Biochemist: The target is a FeoA family protein from Alphaproteobacteria, and the binder is a nanobody, both numbered sequentially.

Target: MTARICLGDTPCGFCGTIAAITVDGAHNGIPPAEIERRLLELGFVEGARVEVLHEGPVGKDPIAVRVDNATIALRRREAMSILVV

Starting design: QVQLVESVGGLVQPGDSLRLSCAASGPTVRILAMAWFRQVPGKEREFVSHILLGSFTEYADSVEGRFTISRDSAKRTVYLQMNTLAPEDTAAYYCAANYPLDDLVIVKLEFNSWGQGTLVTVSS

Predicted starting complex, target first:
């Protein structure tokens, strides 16, 4: 069984596959359903491959990730909603 | 409503150097990427260089080794140092930026703000 980890806890250079999207609360007053919708719309879906390409200079945040054919910037806090293997 | 203002370009000779700057103004927002593009009349706008997340740089093959992109985060300003200019570098140069539109930082890294452009002419 492959252990699942949060994308928000992964180092630059990580490559993996999305296992689930689990949004457990509002972020900055934005409801969980809206956060999930945005992630799904950008290609963060079960089975998609992700690669952490680069991280910001302060606190290793935000990160730039490749998902499908798109490069997405997101904070590690939001990336905690993305479970990977 | 981030507004981008490029410095005045110029007319220079082959082999000269020129430095462009682009300052972002408007509401306090996090700038995630800044870039330079250029366009020769009658041709498609082409990528010159970008700086992502404040530190990761890439260059078009035609300018690599001659142009350098840098930033001053305190002033929300990006620079393009253009060395060894040639007539083929004559173009309108455009600054571009990517920033999130609300408090949730989940964004595709695409440019959502553009400057008006500044003309650089390298005499032949």
């Amino acid at each position: 069984m492959t252990a699942r980890i949060c994308l928000g806890d992964t180092p630059c250079g990580f490559c993996g596959t999305i296992a689930a999207i689990t949004v457990d609360g509002a972020h900055n007053g934005i409801p969980p359903a809206e956060i999930e919708r945005r992630l799904l719309e950008l290609g963060f879906v079960e089975g998609a491959r992700v690669e952490v390409l680069h991280e910001g200079p302060v606190g290793k945040d935000p990160i730039a990730v490749r998902v499908d054919n798109a490069t997405i910037a997101l904070r590690r806090r939001e990336a905690m909603s993305i479970l990977v293997v | 409503q981030v507004q981008l203002v490029e410095s005045v370009g110029g007319l220079v000779q082959p082999g000269d150097s020129l430095r462009l700057s682009c300052a972002a103004s408007g509401p306090t927002v996090r700038i995630l990427a800044m870039a330079w593009f250029r366009q020769v009349p009658g041709k498609e706008r082409e990528f010159v260089s970008h700086i992502l997340l404040g530190s990761f740089t890439e260059y078009a093959d035609s300018v690599e080794g001659r142009f350098t992109i840098s930033r001053d985060s305190a002033k929300r300003t990006v620079y393009l140092q253009m060395n060894t200019l040639a007539p083929e570098d004559t173009a309108a140069y455009y600054c571009a930026a990517n920033y999130p539109l609300d408090d949730l930082v989940i964004v595709k890294l695409e440019f959502n703000s553009w400057g008006q452009g500044t003309l650089v002419t390298v005499s032949s």

How does it sit?

Structural biologist: In the binder's CDR3, V105, V107 and L109 form backbone hydrogen bonds with target R75, A73 and T71, like an added strand. Binder L104 and I106 reach the target's helices, while CDR2 rests around target H54. All structures and outcomes here are model predictions, untested by experiment.

Biochemist: Does L52M with S55P and D102Y gain or lose affinity? In CDR2, L52 grazes target H54 and S55 hydrogen-bonds to it; in CDR3, D102 forms a salt bridge with target R38.

Structural biologist: It loses predicted affinity. M52 packs against target H54 and T71, but P55 and Y102 find no stable partners. Losing both polar links probably outweighs the added packing.

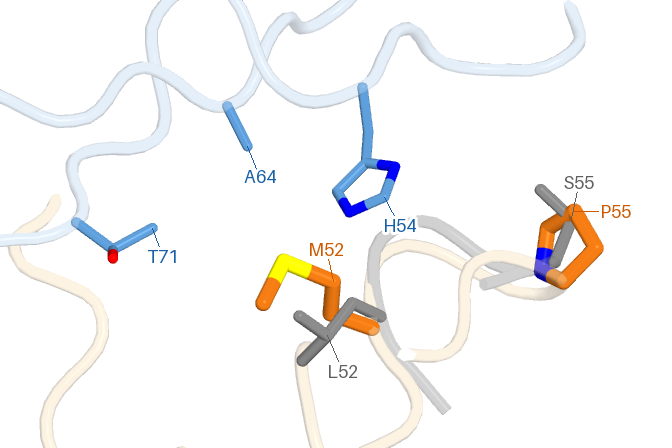
L52M and S55P near target H54, A64 and T71, with old side chains gray, new ones orange and target residues blue. Only one of the repeated predictions is pictured each time, with dashes for its possible hydrogen bonds; the discussion ignores those that don't recur across predictions.

Biochemist: Help me understand how V107I affects recognition. V107 bonds to target A73 through its backbone.

Structural biologist: Predicted recognition is essentially the same, so valine stays. Isoleucine keeps that bond and adds no contact, consistent with a position that works through its main chain.

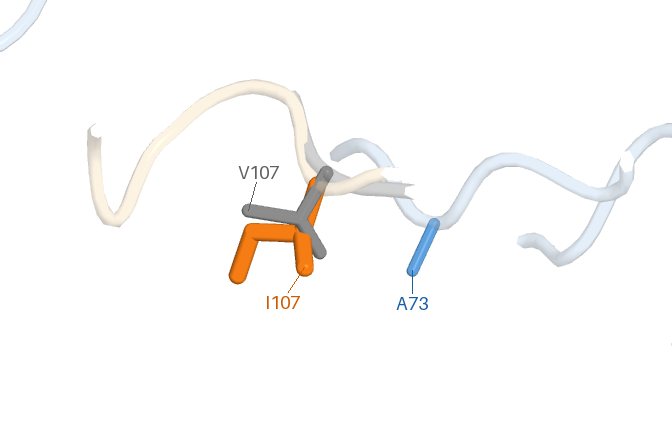
V107I beside target A73.

Biochemist: Would R30Y make the binder better? This CDR1 arginine sits close to target R75.

Structural biologist: Probably, yes; the model favors it, and it becomes the running best. Y30 packs against target P62, while binder L32 gains contact with target A73 and binder F56 with target E55. Relieving repulsion between two positive charges likely helps.

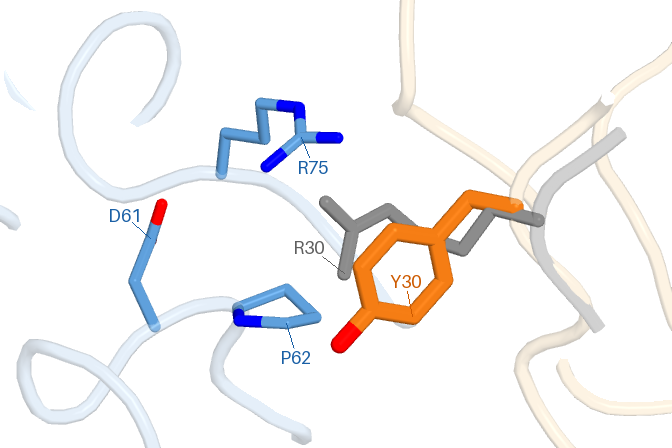
R30Y near target D61, P62 and R75.

Biochemist: Do D102Q and V107W strengthen or weaken the complex? The old residues supply the salt bridge to target R38 and the backbone bond to target A73.

Structural biologist: They weaken it greatly in the prediction. W107 keeps the bond and leans on A73, but Q102 has no lasting contact. Although binder D103 takes over the bridge, CDR1 loses its packing on target P62 and A73. The missing charge, the bulky indole or both may shift the fit.

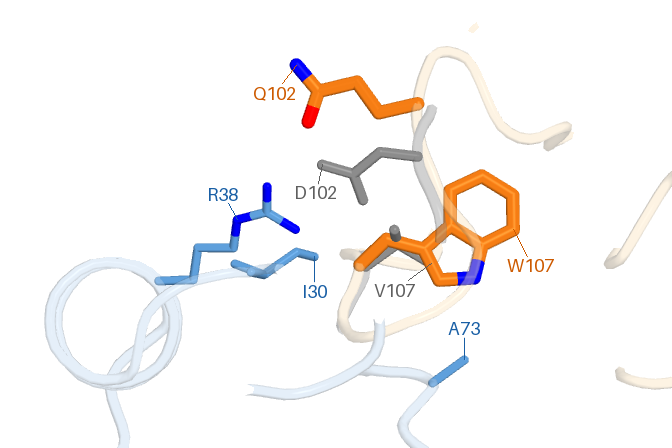
D102Q and V107W with target I30, R38 and A73.

Biochemist: Does D103S with L104W gain or lose affinity? D103 rests on target N28 with a backbone hydrogen bond, and L104 touches target I30, I35, R38 and E78.

Structural biologist: Computed affinity falls. S103 lets go of N28, W104 retains only I30 and R38, and CDR1 again loses its packing. Tryptophan may be too large here, though serine could share the blame.

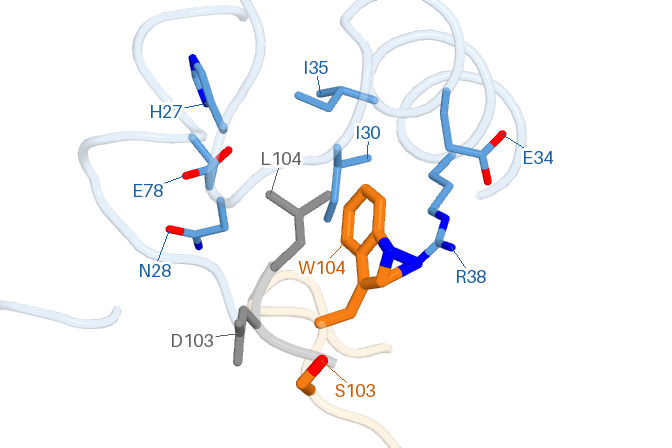
D103S and L104W near target N28, I30, I35, R38 and E78.

Biochemist: How do L32F and L52I affect recognition? L32, in CDR1, lies against target A73, and L52 brushes target H54.

Structural biologist: Modelled recognition suffers badly. F32 reaches target P62 as well as A73, and I52 only skims target H54 and A64. Binder L109 loses its packing on A73, so the ring may crowd the paired strands, but the contacts hardly explain so large a drop.

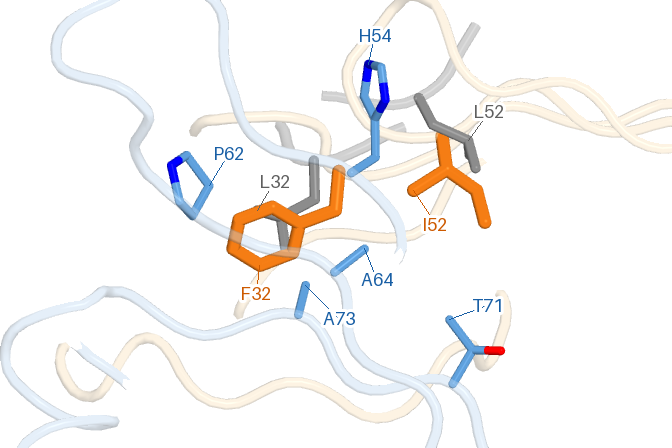
L32F and L52I with target H54, P62, A64 and A73.

Biochemist: Would L104F alone be an improvement? The leucine sits among target I30, I35, R38 and E78.

Structural biologist: Probably not; the prediction looks worse. The ring moves over to target P62, A73, L74 and R75, and binder D102 loses its salt bridge. Accommodating it seems to rearrange the loop.

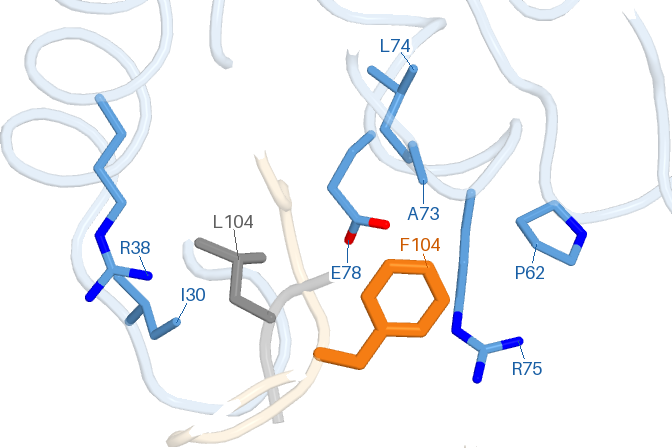
L104F with target I30, R38, P62, A73, L74 and R75.

Biochemist: Do F56H, V105L and I106L strengthen or weaken the complex? F56, in CDR2, touches target H54 and E55; V105 packs against and bonds to target R75; I106 meets target L39 and E78.

Structural biologist: They strengthen it in the model, and all are carried forward. H56 keeps only H54. L105 keeps its hold on R75 and adds target P62, A73 and L74, while L106 settles among target R38, L39, L42 and L74. Better hydrophobic filling is plausible, but this mutant cannot apportion credit.

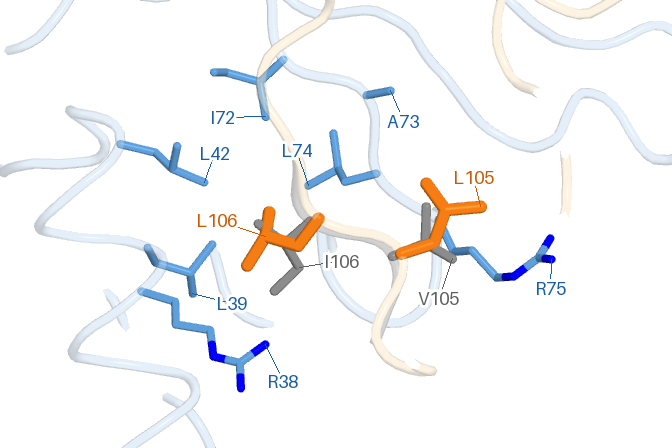
V105L and I106L against target R38, L39, L42, A73, L74 and R75.

Biochemist: Does L52S with L53N gain or lose affinity? L52 scarcely meets target H54, whereas L53 covers target H54, E55, P62, I63 and A64.

Structural biologist: The predicted loss is large, and the model cannot place the binder reliably. I infer that these smaller, polar side chains remove CDR2's hydrophobic footing on the target's strands.

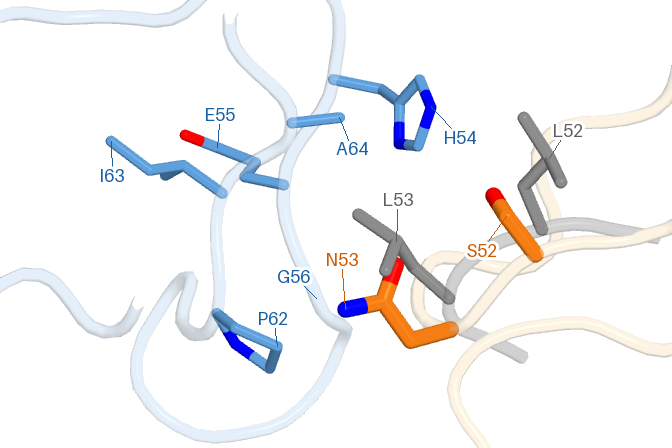
L52S and L53N near target H54, E55, P62, I63 and A64.

Biochemist: How does L104F affect recognition in the current background? L104 now contacts target I30, R38 and E78.

Structural biologist: Recognition is predicted to suffer. The ring keeps those partners and adds target H27 and I35, but binder L105 loses its backbone bond to target R75. The extra packing may come at the expense of strand pairing.

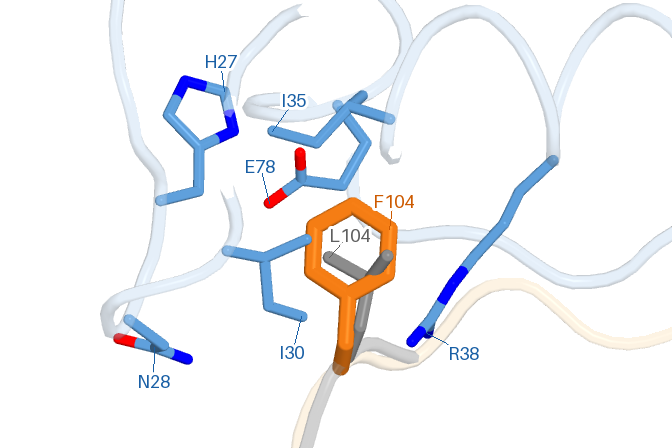
L104F among target H27, I30, I35, R38 and E78.

Biochemist: Would L105E with K108R make it better? L105 covers target P62, A73, L74 and R75, bonding to R75's backbone, and K108 lies along target I72.

Structural biologist: Probably not; it looks far worse in the model. E105 forms a salt bridge with R75 but gives up the backbone bond and the other packing, while R108 adds target L42. A charge pair seems a poor trade for a nonpolar residue seated on the strand.

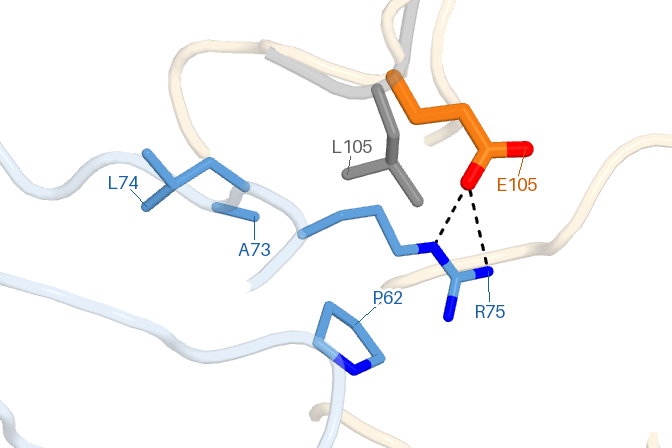
L105E beside target P62, A73, L74 and R75.

Biochemist: Do L101P and L105V strengthen or weaken the complex? L101, in CDR3, has no persistent target contact, and L105 still spans target P62, A73, L74 and R75.

Structural biologist: They are predicted to strengthen it, giving a new running best. P101 also stays clear of the target, and V105 keeps only L74 and R75, backbone bond included. Contacts don't explain the gain; proline may stiffen the loop, or valine may favor the strand shape.

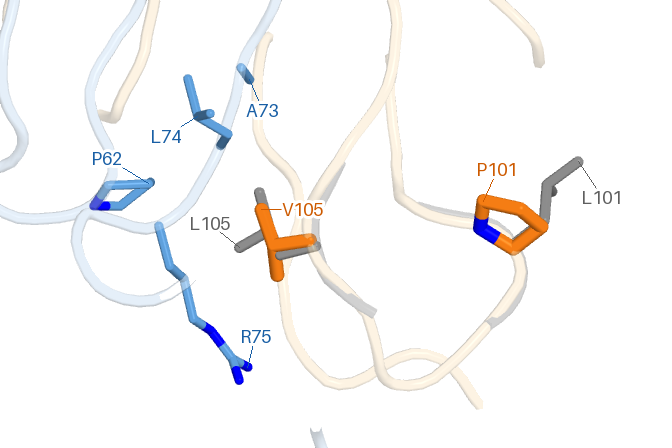
L101P and L105V with target P62, A73, L74 and R75.

Biochemist: Does L52I with L106I gain or lose affinity? L52 just reaches target H54, and L106 nestles among target R38, L39, L42 and L74.

Structural biologist: It loses computed affinity. I52 holds no contact, and I106 touches only target L39 and E78. Leucine, branching farther from the backbone, probably fills that hydrophobic patch better, though the mutation at 52 may also cost something.

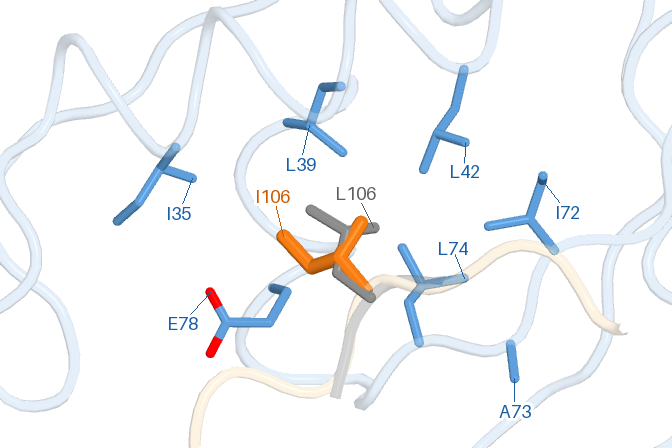
L106I near target L39, L42, L74 and E78.

Biochemist: What does H56F do to recognition? H56 rests against target H54.

Structural biologist: Modelled recognition looks essentially unchanged, and histidine is kept. Phenylalanine makes the same contact, so either flat ring apparently serves, and F56H probably contributed little earlier.

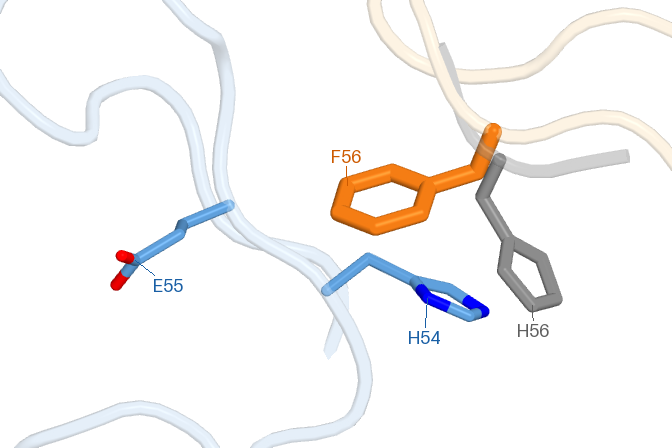
H56F beside target H54 and E55.

Biochemist: Would L106F with V107M improve the binder? L106 contacts target R38, L39, L42 and L74, and V107 has its backbone bond to target A73.

Structural biologist: Probably not; the prediction is much worse. F106 adds target I35 and E78 and M107 keeps the bond, but binder V105 comes away from target L74. The ring may overfill the patch, or methionine may support the strand less well.

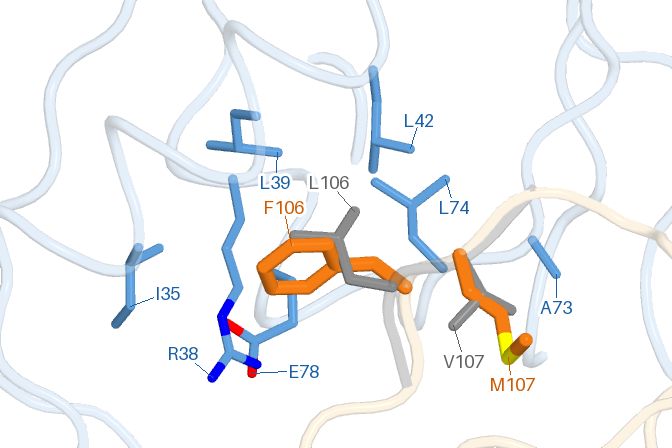
L106F and V107M with target I35, R38, L39, L42, A73 and L74.

Biochemist: Do L52K and L104F strengthen or weaken the complex? L52 lightly touches target H54, and L104 packs against target I30, R38 and E78.

Structural biologist: They weaken it sharply in the model, leaving no trustworthy binding arrangement. L104F alone was less damaging in earlier backgrounds, so I suspect the charge at 52, which might disturb CDR2.

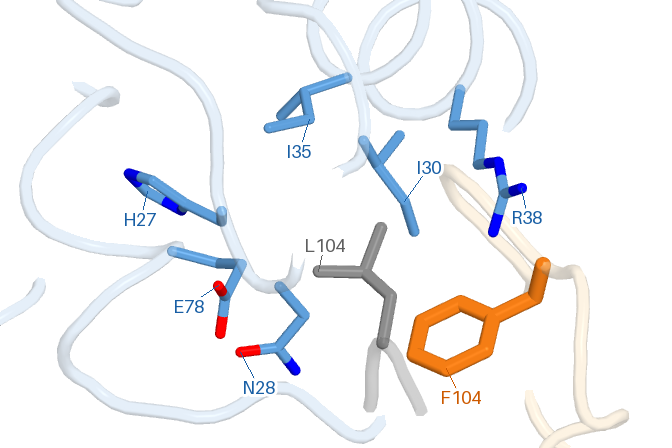
L104F near target H27, I30, I35, R38 and E78, with the mutant laid onto the earlier design's pose.

Biochemist: Does Y30T with L104F gain or lose affinity? Y30 leans on target P62, and L104 on target I30, R38 and E78.

Structural biologist: It gains predicted affinity and becomes the running best. T30 only grazes target R75, while F104 packs against target H27, I30, I35 and E78, and binder V105 keeps its backbone bond. Every L104F mutant with Y30 lost ground, so the smaller threonine may let the ring settle. Y30T never appears alone, however, so that remains an inference.

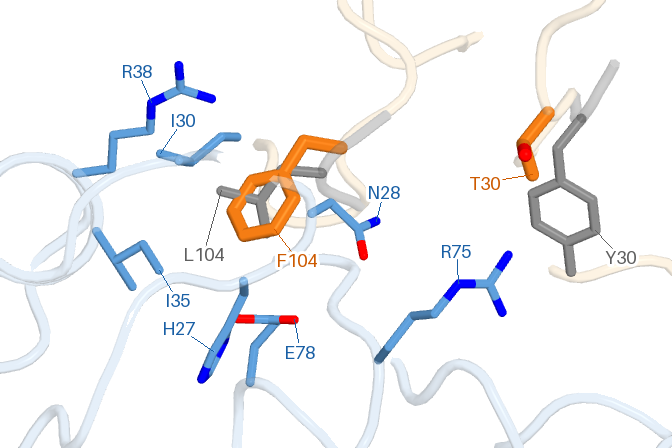
Y30T and L104F with target H27, I30, I35, R75 and E78.

Biochemist: How does D102R affect recognition? D102 still forms its salt bridge with target R38.

Structural biologist: Predicted recognition suffers severely. R102 finds no partner, and binder F104 slides from target H27 and I30 toward target P62 and R75. Reversing the charge likely turns an attraction that positions the loop into repulsion.

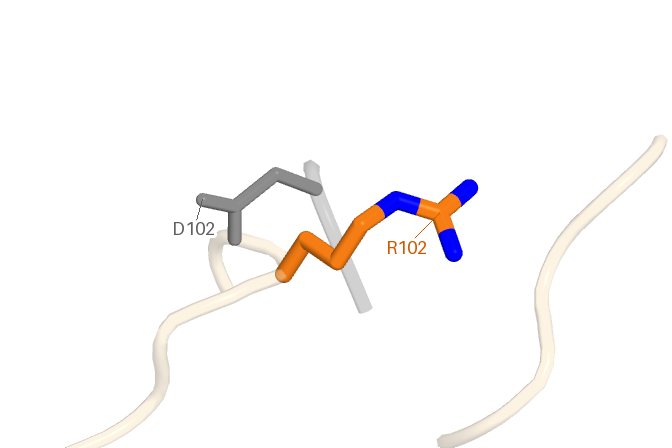
D102R, with the old binder laid onto the new pose and no target residue close enough to draw.

Biochemist: Which design comes out best overall?

Structural biologist: The one carrying R30T, F56H, L101P, L104F and I106L relative to the start. It is predicted to bind far better, with a confidently modelled interface.

Final design: QVQLVESVGGLVQPGDSLRLSCAASGPTVTILAMAWFRQVPGKEREFVSHILLGSHTEYADSVEGRFTISRDSAKRTVYLQMNTLAPEDTAAYYCAANYPPDDFVLVKLEFNSWGQGTLVTVSS

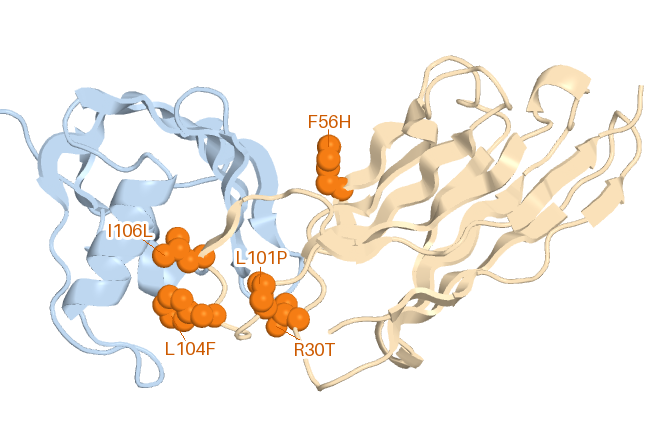
The final complex, with the target pale blue, the binder pale orange and side chains that differ from the start as orange spheres.

Biochemist: So what does this target want from a binder?

Structural biologist: The predictions favor a CDR3 strand pairing with target R75, A73 and T71 through binder 105, 107 and 109, with valine at 105 and valine or isoleucine at 107. They favor aspartate at binder 102 opposite target R38, and leucine at 106 against target L39, L42 and L74. Phenylalanine suits binder 104, against target H27, I30 and I35, but only when threonine accompanies it at 30. In CDR2, they favor keeping leucines at 52 and 53, the latter covering the target's strands, with either histidine or phenylalanine at 56.

They argue against positive charge facing target R38 or R75. Mutants with polar residues at binder 52 and 53, glutamate at 105, or large aromatics at 32, 106 or 107 also fare poorly, though each carries more than one mutation. Extra packing is generally not favored when it costs the backbone pairing or the salt bridge to target R38.